# Fitting a minibinder to a DUF2846 protein

A tyrosine sits in a loop of the DUF2846 domain-containing protein from Marinagarivorans algicola, offering both a ring to lean on and a hydroxyl for hydrogen bonding. Around it, largely hydrophobic loops and strands form the site for a helical, 63-residue minibinder.

Target: MKYLYILFLSAALMACSTTPKNAKTFTDTAIGVPDDKRAVIILYRKTVPPLAYSVKALVDGNLVAKLPNKSFTWLYVEPGEHEVKFSWPVFALMLGQKKKVTVEAGRYYFFELGGDMNYAIGTAYITHSVSAGTYQVKADDVRACCKYIRAN

Starting binder: GPSLREQLAVAEEFIEATERAIGRDDTPALRRDLAFYHVMRRGILLEMRRRGIATPADEAALQ

The two are predicted to dock like this:
């Protein structure tokens, strides 16, 4: 019984950096359809350093999902101003990346965590960004890269 | 911003976490990330040396 809990906890920790094997693609996920009262936000991450960690994706300060590499989630939001934030859980010194947007009912809004490894003379560093886009601009990106993580 | 000692701790955490991830699934992408974090760590150590705040342990890490 003691070793069963240890094995279970180890498996859960390993799942933080990669998607589950049975996770659905964007095409196979029953993503909400925006209507006259609601927009749909899609939050996603391709392969973004640091690769060993999942990132917290938050909307209006609420945790939506922990996103491993090559993953997405979705949620309904009401029209109006919202804040999308990506936050790293283990590093207080790595500030989250955030973006405020005003959304309209009846539309999809995609938010991508981006990041780069940068080399300079005598140093190296990671940068992160949040990129917003429409269905037409970003849906193929998510479709090609990403598996579904259930929203909290 | 964060001190050099804090930045060094982050780089070392990245190395350790990436080594654990490689232990689970050894991929070229993780190996490239690991190499990047070693460059980051070395750059921080060299700056600590330049500022005169490198400890003997830091100097040993540069060897």

Nothing here is measured: structures and binding effects all come from a model. Each variant is made from, and compared with, the reference, meaning the best design so far. Swapped residues belong to the binder, and the residues they touch belong to the target.

## Variant 1

Q: What does Leu30Ile + Phe36Ile do? In helix 2, Leu30 touches the target's Leu51, while Phe36 spans strand residues Met117, Asn118, Tyr119, Ala124, Tyr125 and Ile126.

A: The variant comes out far behind in the prediction, with no reliable pose. Isoleucine may be too small to replace that ring, though either swap could be responsible.

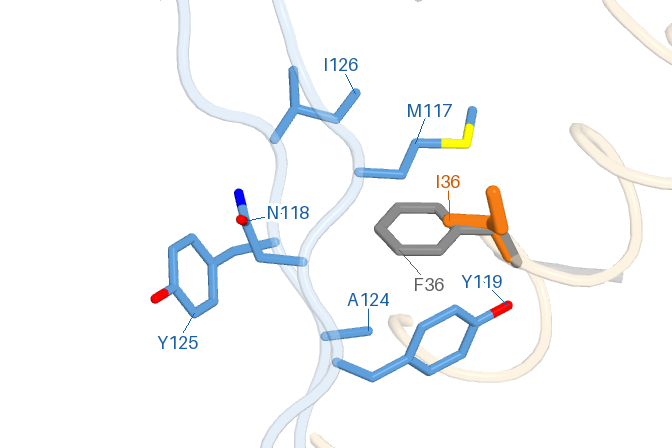
Phe36Ile overlaid on the reference pose near Met117, Tyr119 and Ile126, with the old side chain gray, the new orange and target residues blue. Each close-up shows one of several predicted models, with close polar atoms joined by dashes; the text counts only contacts that most of the models share.

## Variant 2

Q: How about Leu30Asn + Asp33Leu? Both original residues rest on the target's Leu51, and Asp33 also meets Met117.

A: It falls far behind, and the model cannot place it confidently. Polar asparagine may suit Leu51 poorly, and the new leucine does not make up for it.

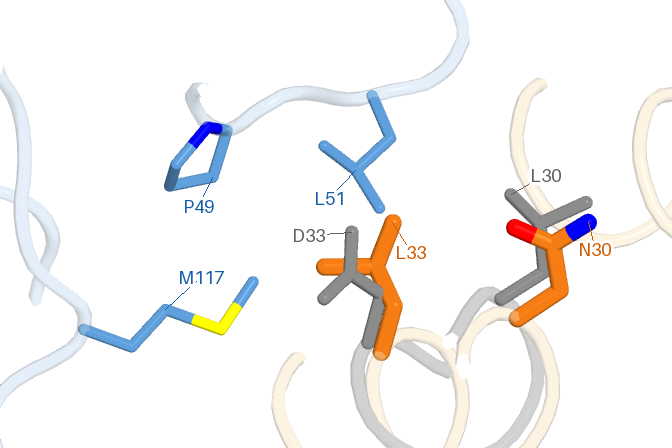
Leu30Asn + Asp33Leu overlaid on the reference pose, beside target Pro49, Leu51 and Met117.

## Variant 3

Q: And Ala21Val + Val39Ala? Ala21, in helix 1, grazes the target's Ala52; Val39, in helix 2, sits against Tyr119 and Ala124.

A: The prediction puts it behind, its docking uncertain. Alanine at 39 probably covers less of the strands.

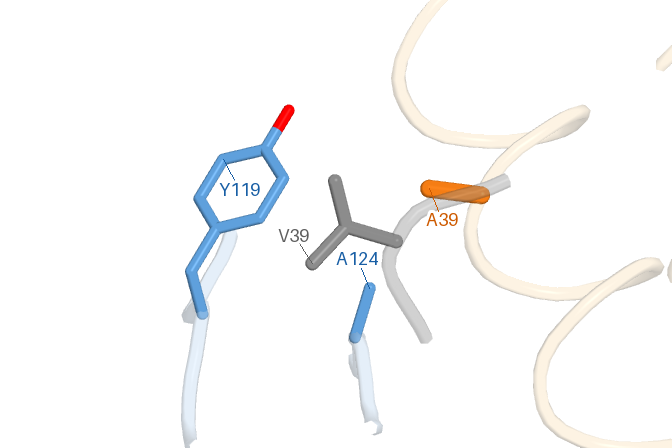
Val39Ala beside target Tyr119 and Ala124.

## Variant 4

Q: What comes of Glu13Lys + Leu30Asn + Val39Gln? Glu13 hydrogen-bonds to the target's Tyr53 and touches Phe91; Leu30 meets Leu51, and Val39 meets Tyr119 and Ala124.

A: This one lands far behind, without a dependable pose. It removes a hydrogen-bond acceptor and makes hydrophobic contacts polar, and any of that could hurt.

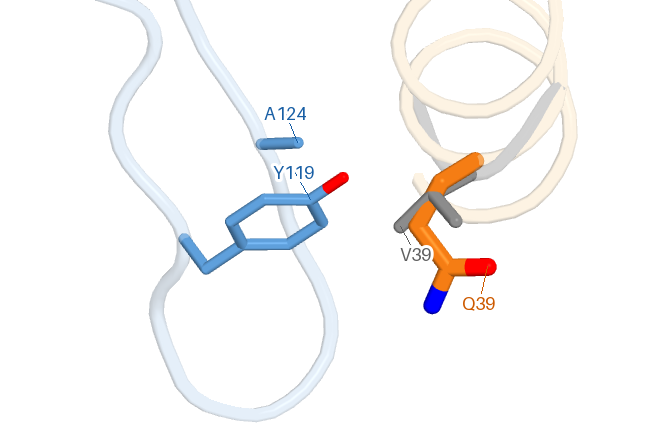
Val39Gln overlaid on the reference pose, beside target Tyr119 and Ala124.

## Variant 5

Q: How does Ala17Lys + Met40Phe fare? Ala17 lies against the target's Tyr53, and Met40 along Ala124, Tyr125 and Ile126.

A: It comes out far behind, with no settled placement. Lysine may crowd Tyr53, or a rigid ring may fit worse than flexible methionine.

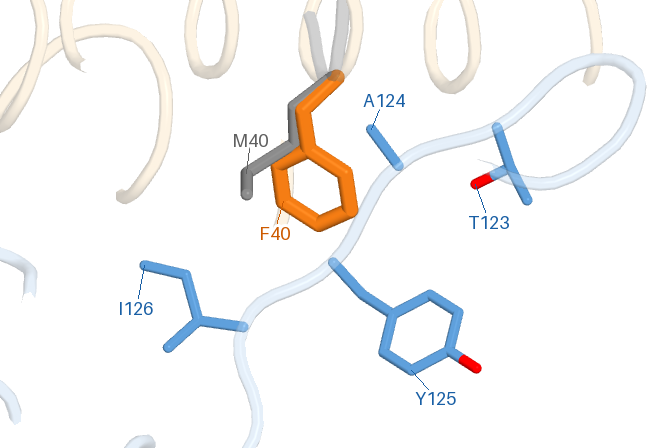
Met40Phe overlaid on the reference pose, beside target residues Thr123 through Ile126.

## Variant 6

Q: What about Phe14Met + Ala29Val? Phe14, in helix 1, nestles among the target's Pro50, Tyr53, Phe91 and Met94; Ala29 brushes Leu51.

A: The pair ends up behind, and the pose is doubtful. Methionine is hydrophobic but lacks the flat face this aromatic cluster may prefer.

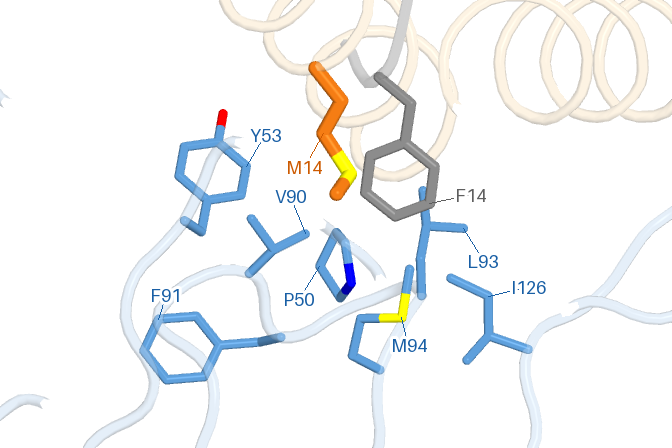
Phe14Met among target residues including Pro50, Tyr53, Phe91 and Met94.

## Variant 7

Q: What happens with Phe36Val + Tyr37Phe + Gly43Gln? Phe36 covers the target's strands, Tyr37 touches Ile126, and Gly43 just reaches Gly122.

A: The prediction leaves it far behind, with no trustworthy complex. Shrinking Phe36 is again a suspect, though glutamine might also crowd Gly122.

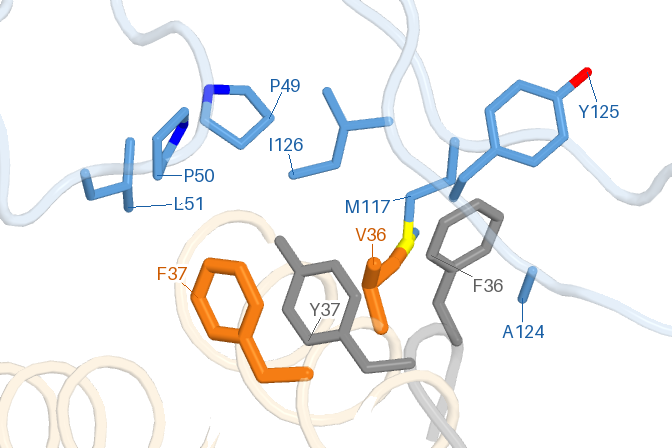
Phe36Val + Tyr37Phe near target Leu51, Met117, Ala124 and Ile126.

## Variant 8

Q: Where does Val10Pro + Arg24Gln + Met40Leu land? Val10 touches the target's Leu93, Arg24 has no lasting contact, and Met40 lines Ala124 through Ile126.

A: Far behind, with its position unresolved. Proline lacks the backbone hydrogen a helix needs, so it may distort helix 1.

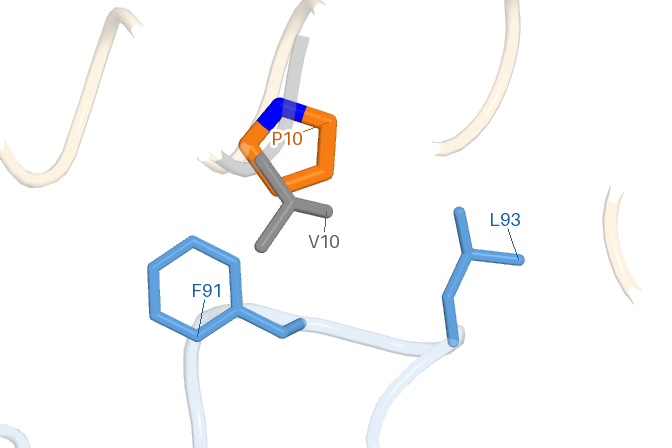
Val10Pro overlaid on the reference pose, beside target Phe91 and Leu93.

## Variant 9

Q: What follows from Phe14His + Ala29Gly + Val39Lys? Phe14 sits in the target's aromatic cluster, Ala29 skims Leu51, and Val39 meets Tyr119 and Ala124.

A: The variant trails far behind, and no convincing pose emerges. Histidine and lysine bring polarity to hydrophobic patches, while glycine may loosen helix 2.

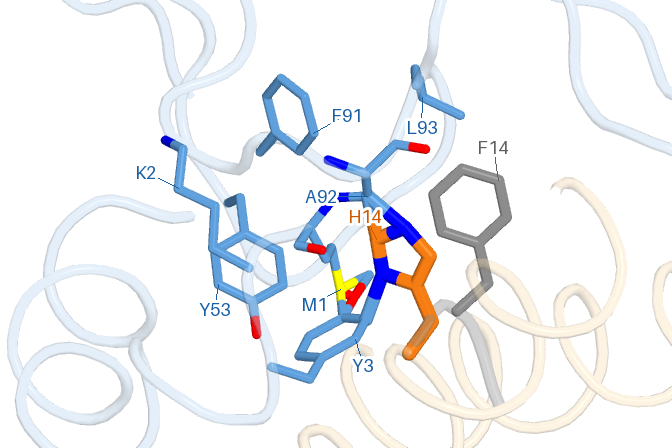
Phe14His with target residues including Tyr53, Phe91 and Leu93.

## Variant 10

Q: How does Asp33Ser + Phe36Asn compare? Asp33 touches the target's Leu51 and Met117, and Phe36 lies across the strands.

A: It finishes far behind, with no firm docking. Small polar side chains would probably leave this hydrophobic surface uncovered.

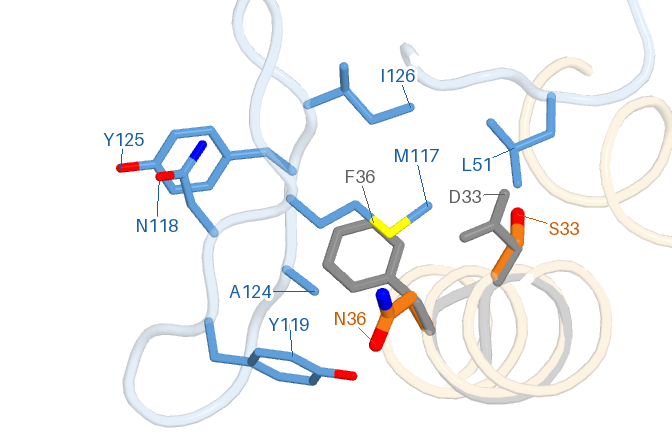
Asp33Ser + Phe36Asn overlaid on the reference pose, near target Leu51, Met117 and Ile126.

## Variant 11

Q: What does Asp33Glu + Val39Ile do? Asp33 meets the target's Leu51 and Met117; Val39 meets Tyr119 and Ala124.

A: It comes out ahead in the prediction and becomes the reference. Glu33 keeps the old contacts, adds Pro49 and Pro50, and hydrogen-bonds to Leu51's backbone. Ile39 keeps valine's partners. The longer acid seems to reach the loop better, though isoleucine's extra bulk may also help.

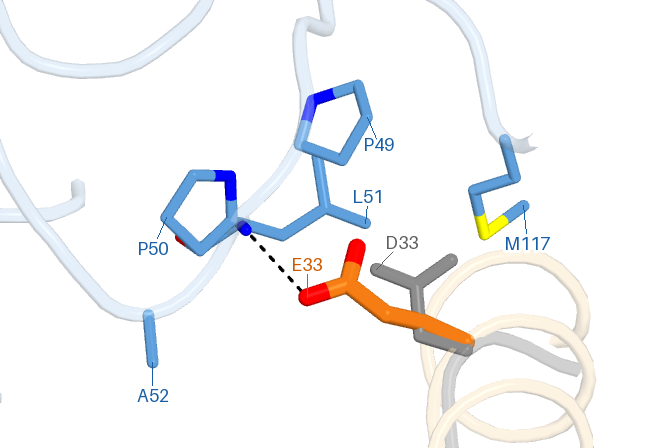
Asp33Glu beside target Pro49, Pro50, Leu51, Ala52 and Met117.

## Variant 12

Q: And Gln7Thr + Glu33Tyr? Gln7, in helix 1, rests on the target's Leu93; Glu33 touches Pro49 through Leu51 and Met117, hydrogen-bonding to Leu51's backbone.

A: The model puts it far behind and is unsure where it sits. A bulky tyrosine probably cannot reproduce glutamate's fit against the backbone.

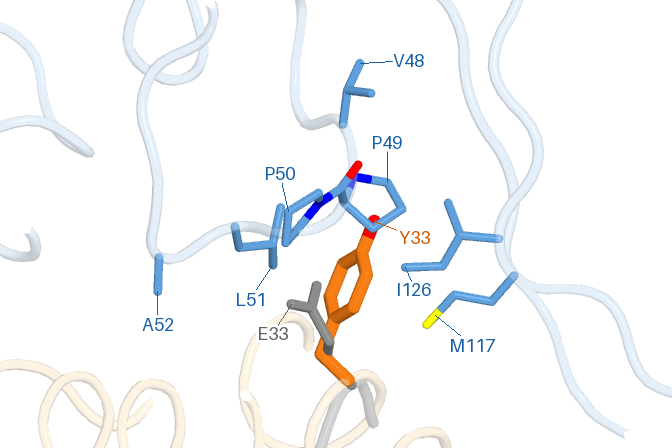
Glu33Tyr overlaid on the reference pose, near target Pro50, Leu51 and Met117.

## Variant 13

Q: What about Gln7Met + Ala29Trp? Gln7 leans on the target's Leu93, and Ala29 grazes Leu51.

A: This pair comes out behind. Trp29 reaches Thr47, but Met7 only skims Leu93 and binder Phe36 loses Asn118. The large ring may nudge the binder out of position.

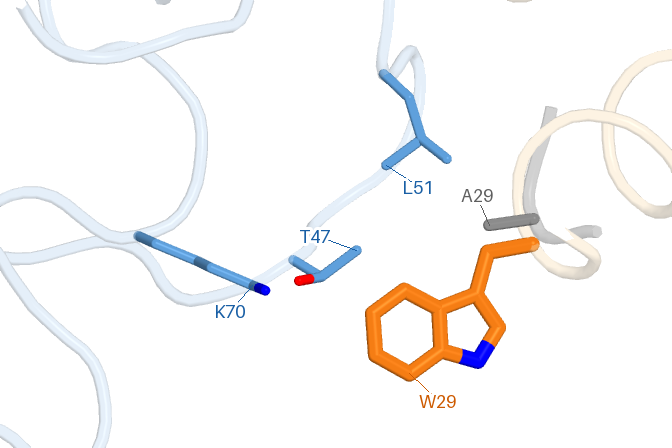
Ala29Trp beside target Thr47, Leu51 and Lys70.

## Variant 14

Q: How does Ala29Asp fare alone? Ala29, in helix 2, makes only glancing contact with the target's Leu51.

A: It moves ahead in the prediction and is the new reference. Asp29 lightly touches Thr47 and Leu51, while binder Gln7 loses Leu93. These contacts do not explain the gain.

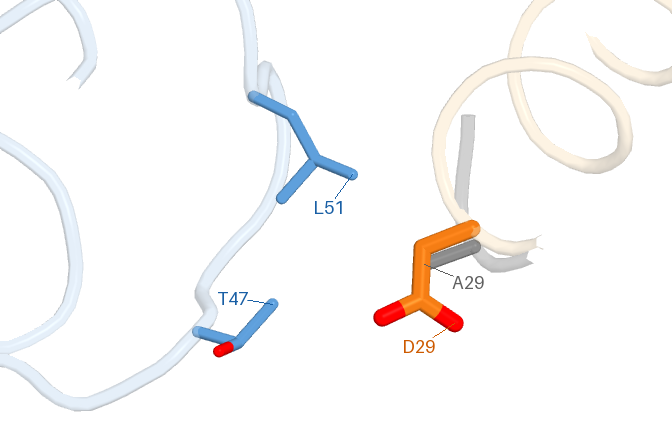
Ala29Asp beside target Thr47 and Leu51.

## Variant 15

Q: What comes of Thr18Tyr + Met40Leu? Thr18, in helix 1, brushes the target's Ala52, and Met40 now rests on Ala124.

A: The variant drops far behind, lacking a credible pose. Tyrosine may crowd the loop, or branched leucine may fit poorly at 40.

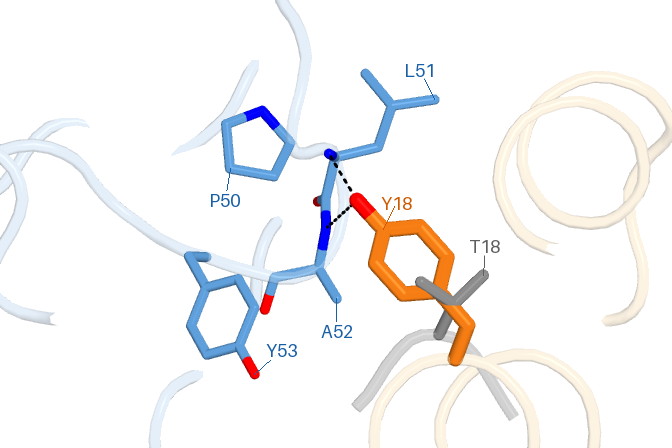
Thr18Tyr beside target Pro50, Leu51, Ala52 and Tyr53.

## Variant 16

Q: How about Val10Met + Arg32Lys + Tyr37Val? Val10 now touches the target's Phe91, Arg32 grazes Met117, and Tyr37 lies on Ile126.

A: It comes out ahead and takes over as the reference. Met10 spreads across Val90, Phe91, Ala92 and Leu93, Lys32 brushes Tyr119, and Val37 has no stable contact. Binder Pro2 moves from Leu93 to Ala92, Gln7 gains Ala92 and Ala11 gains Leu93, while Glu33 loses Pro49 and Met40 loses Ala124. Methionine's reach along the hydrophobic loop is a plausible cause, though its effect is not isolated.

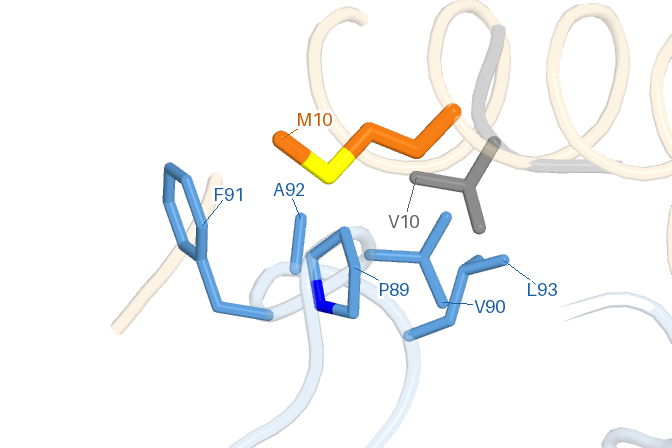
Val10Met beside target Pro89, Val90, Phe91, Ala92 and Leu93.

## What the predictions favor

The best design carries Val10Met + Ala29Asp + Arg32Lys + Asp33Glu + Tyr37Val + Val39Ile. It comes out far ahead of the start, with a confidently modelled interface.

Final binder: GPSLREQLAMAEEFIEATERAIGRDDTPDLRKELAFVHIMRRGILLEMRRRGIATPADEAALQ

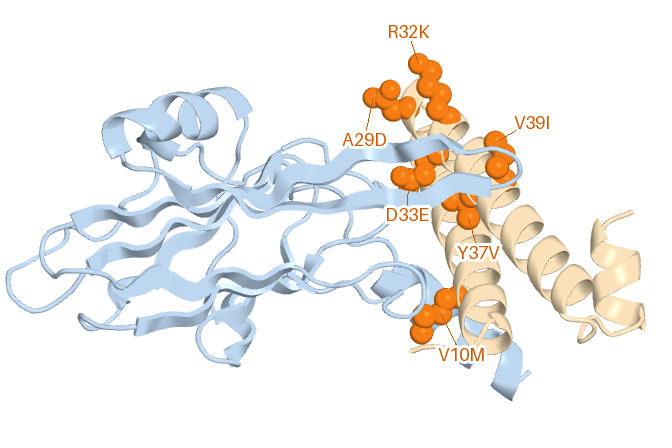
The final complex, with the target pale blue, the binder pale orange and side chains differing from the start as orange spheres.

On helix 1, the predictions favor a long, flexible hydrophobe at 10 for the target's Val90 to Leu93 loop. They keep phenylalanine at 14, against Pro50, Tyr53, Leu93 and Ile126, and a small alanine at 17 beside Tyr53.

On helix 2, they favor leucine at 30 against the target's Leu51, and glutamate at 33 to hydrogen-bond with the backbone of Leu51 and Ala52. The strands appear to want phenylalanine at 36 and a branched hydrophobe such as isoleucine at 39. Methionine stays at 40, ending up on Leu93, while aspartate suits the edge at 29.

The changes to avoid appear to be shrinking Phe14 or Phe36, making 30 or 39 polar, adding large rings at 18, 29, 33 or 40, and putting proline inside helix 1. Only Ala29Asp is tested alone, so the other preferences are inferred from combined swaps.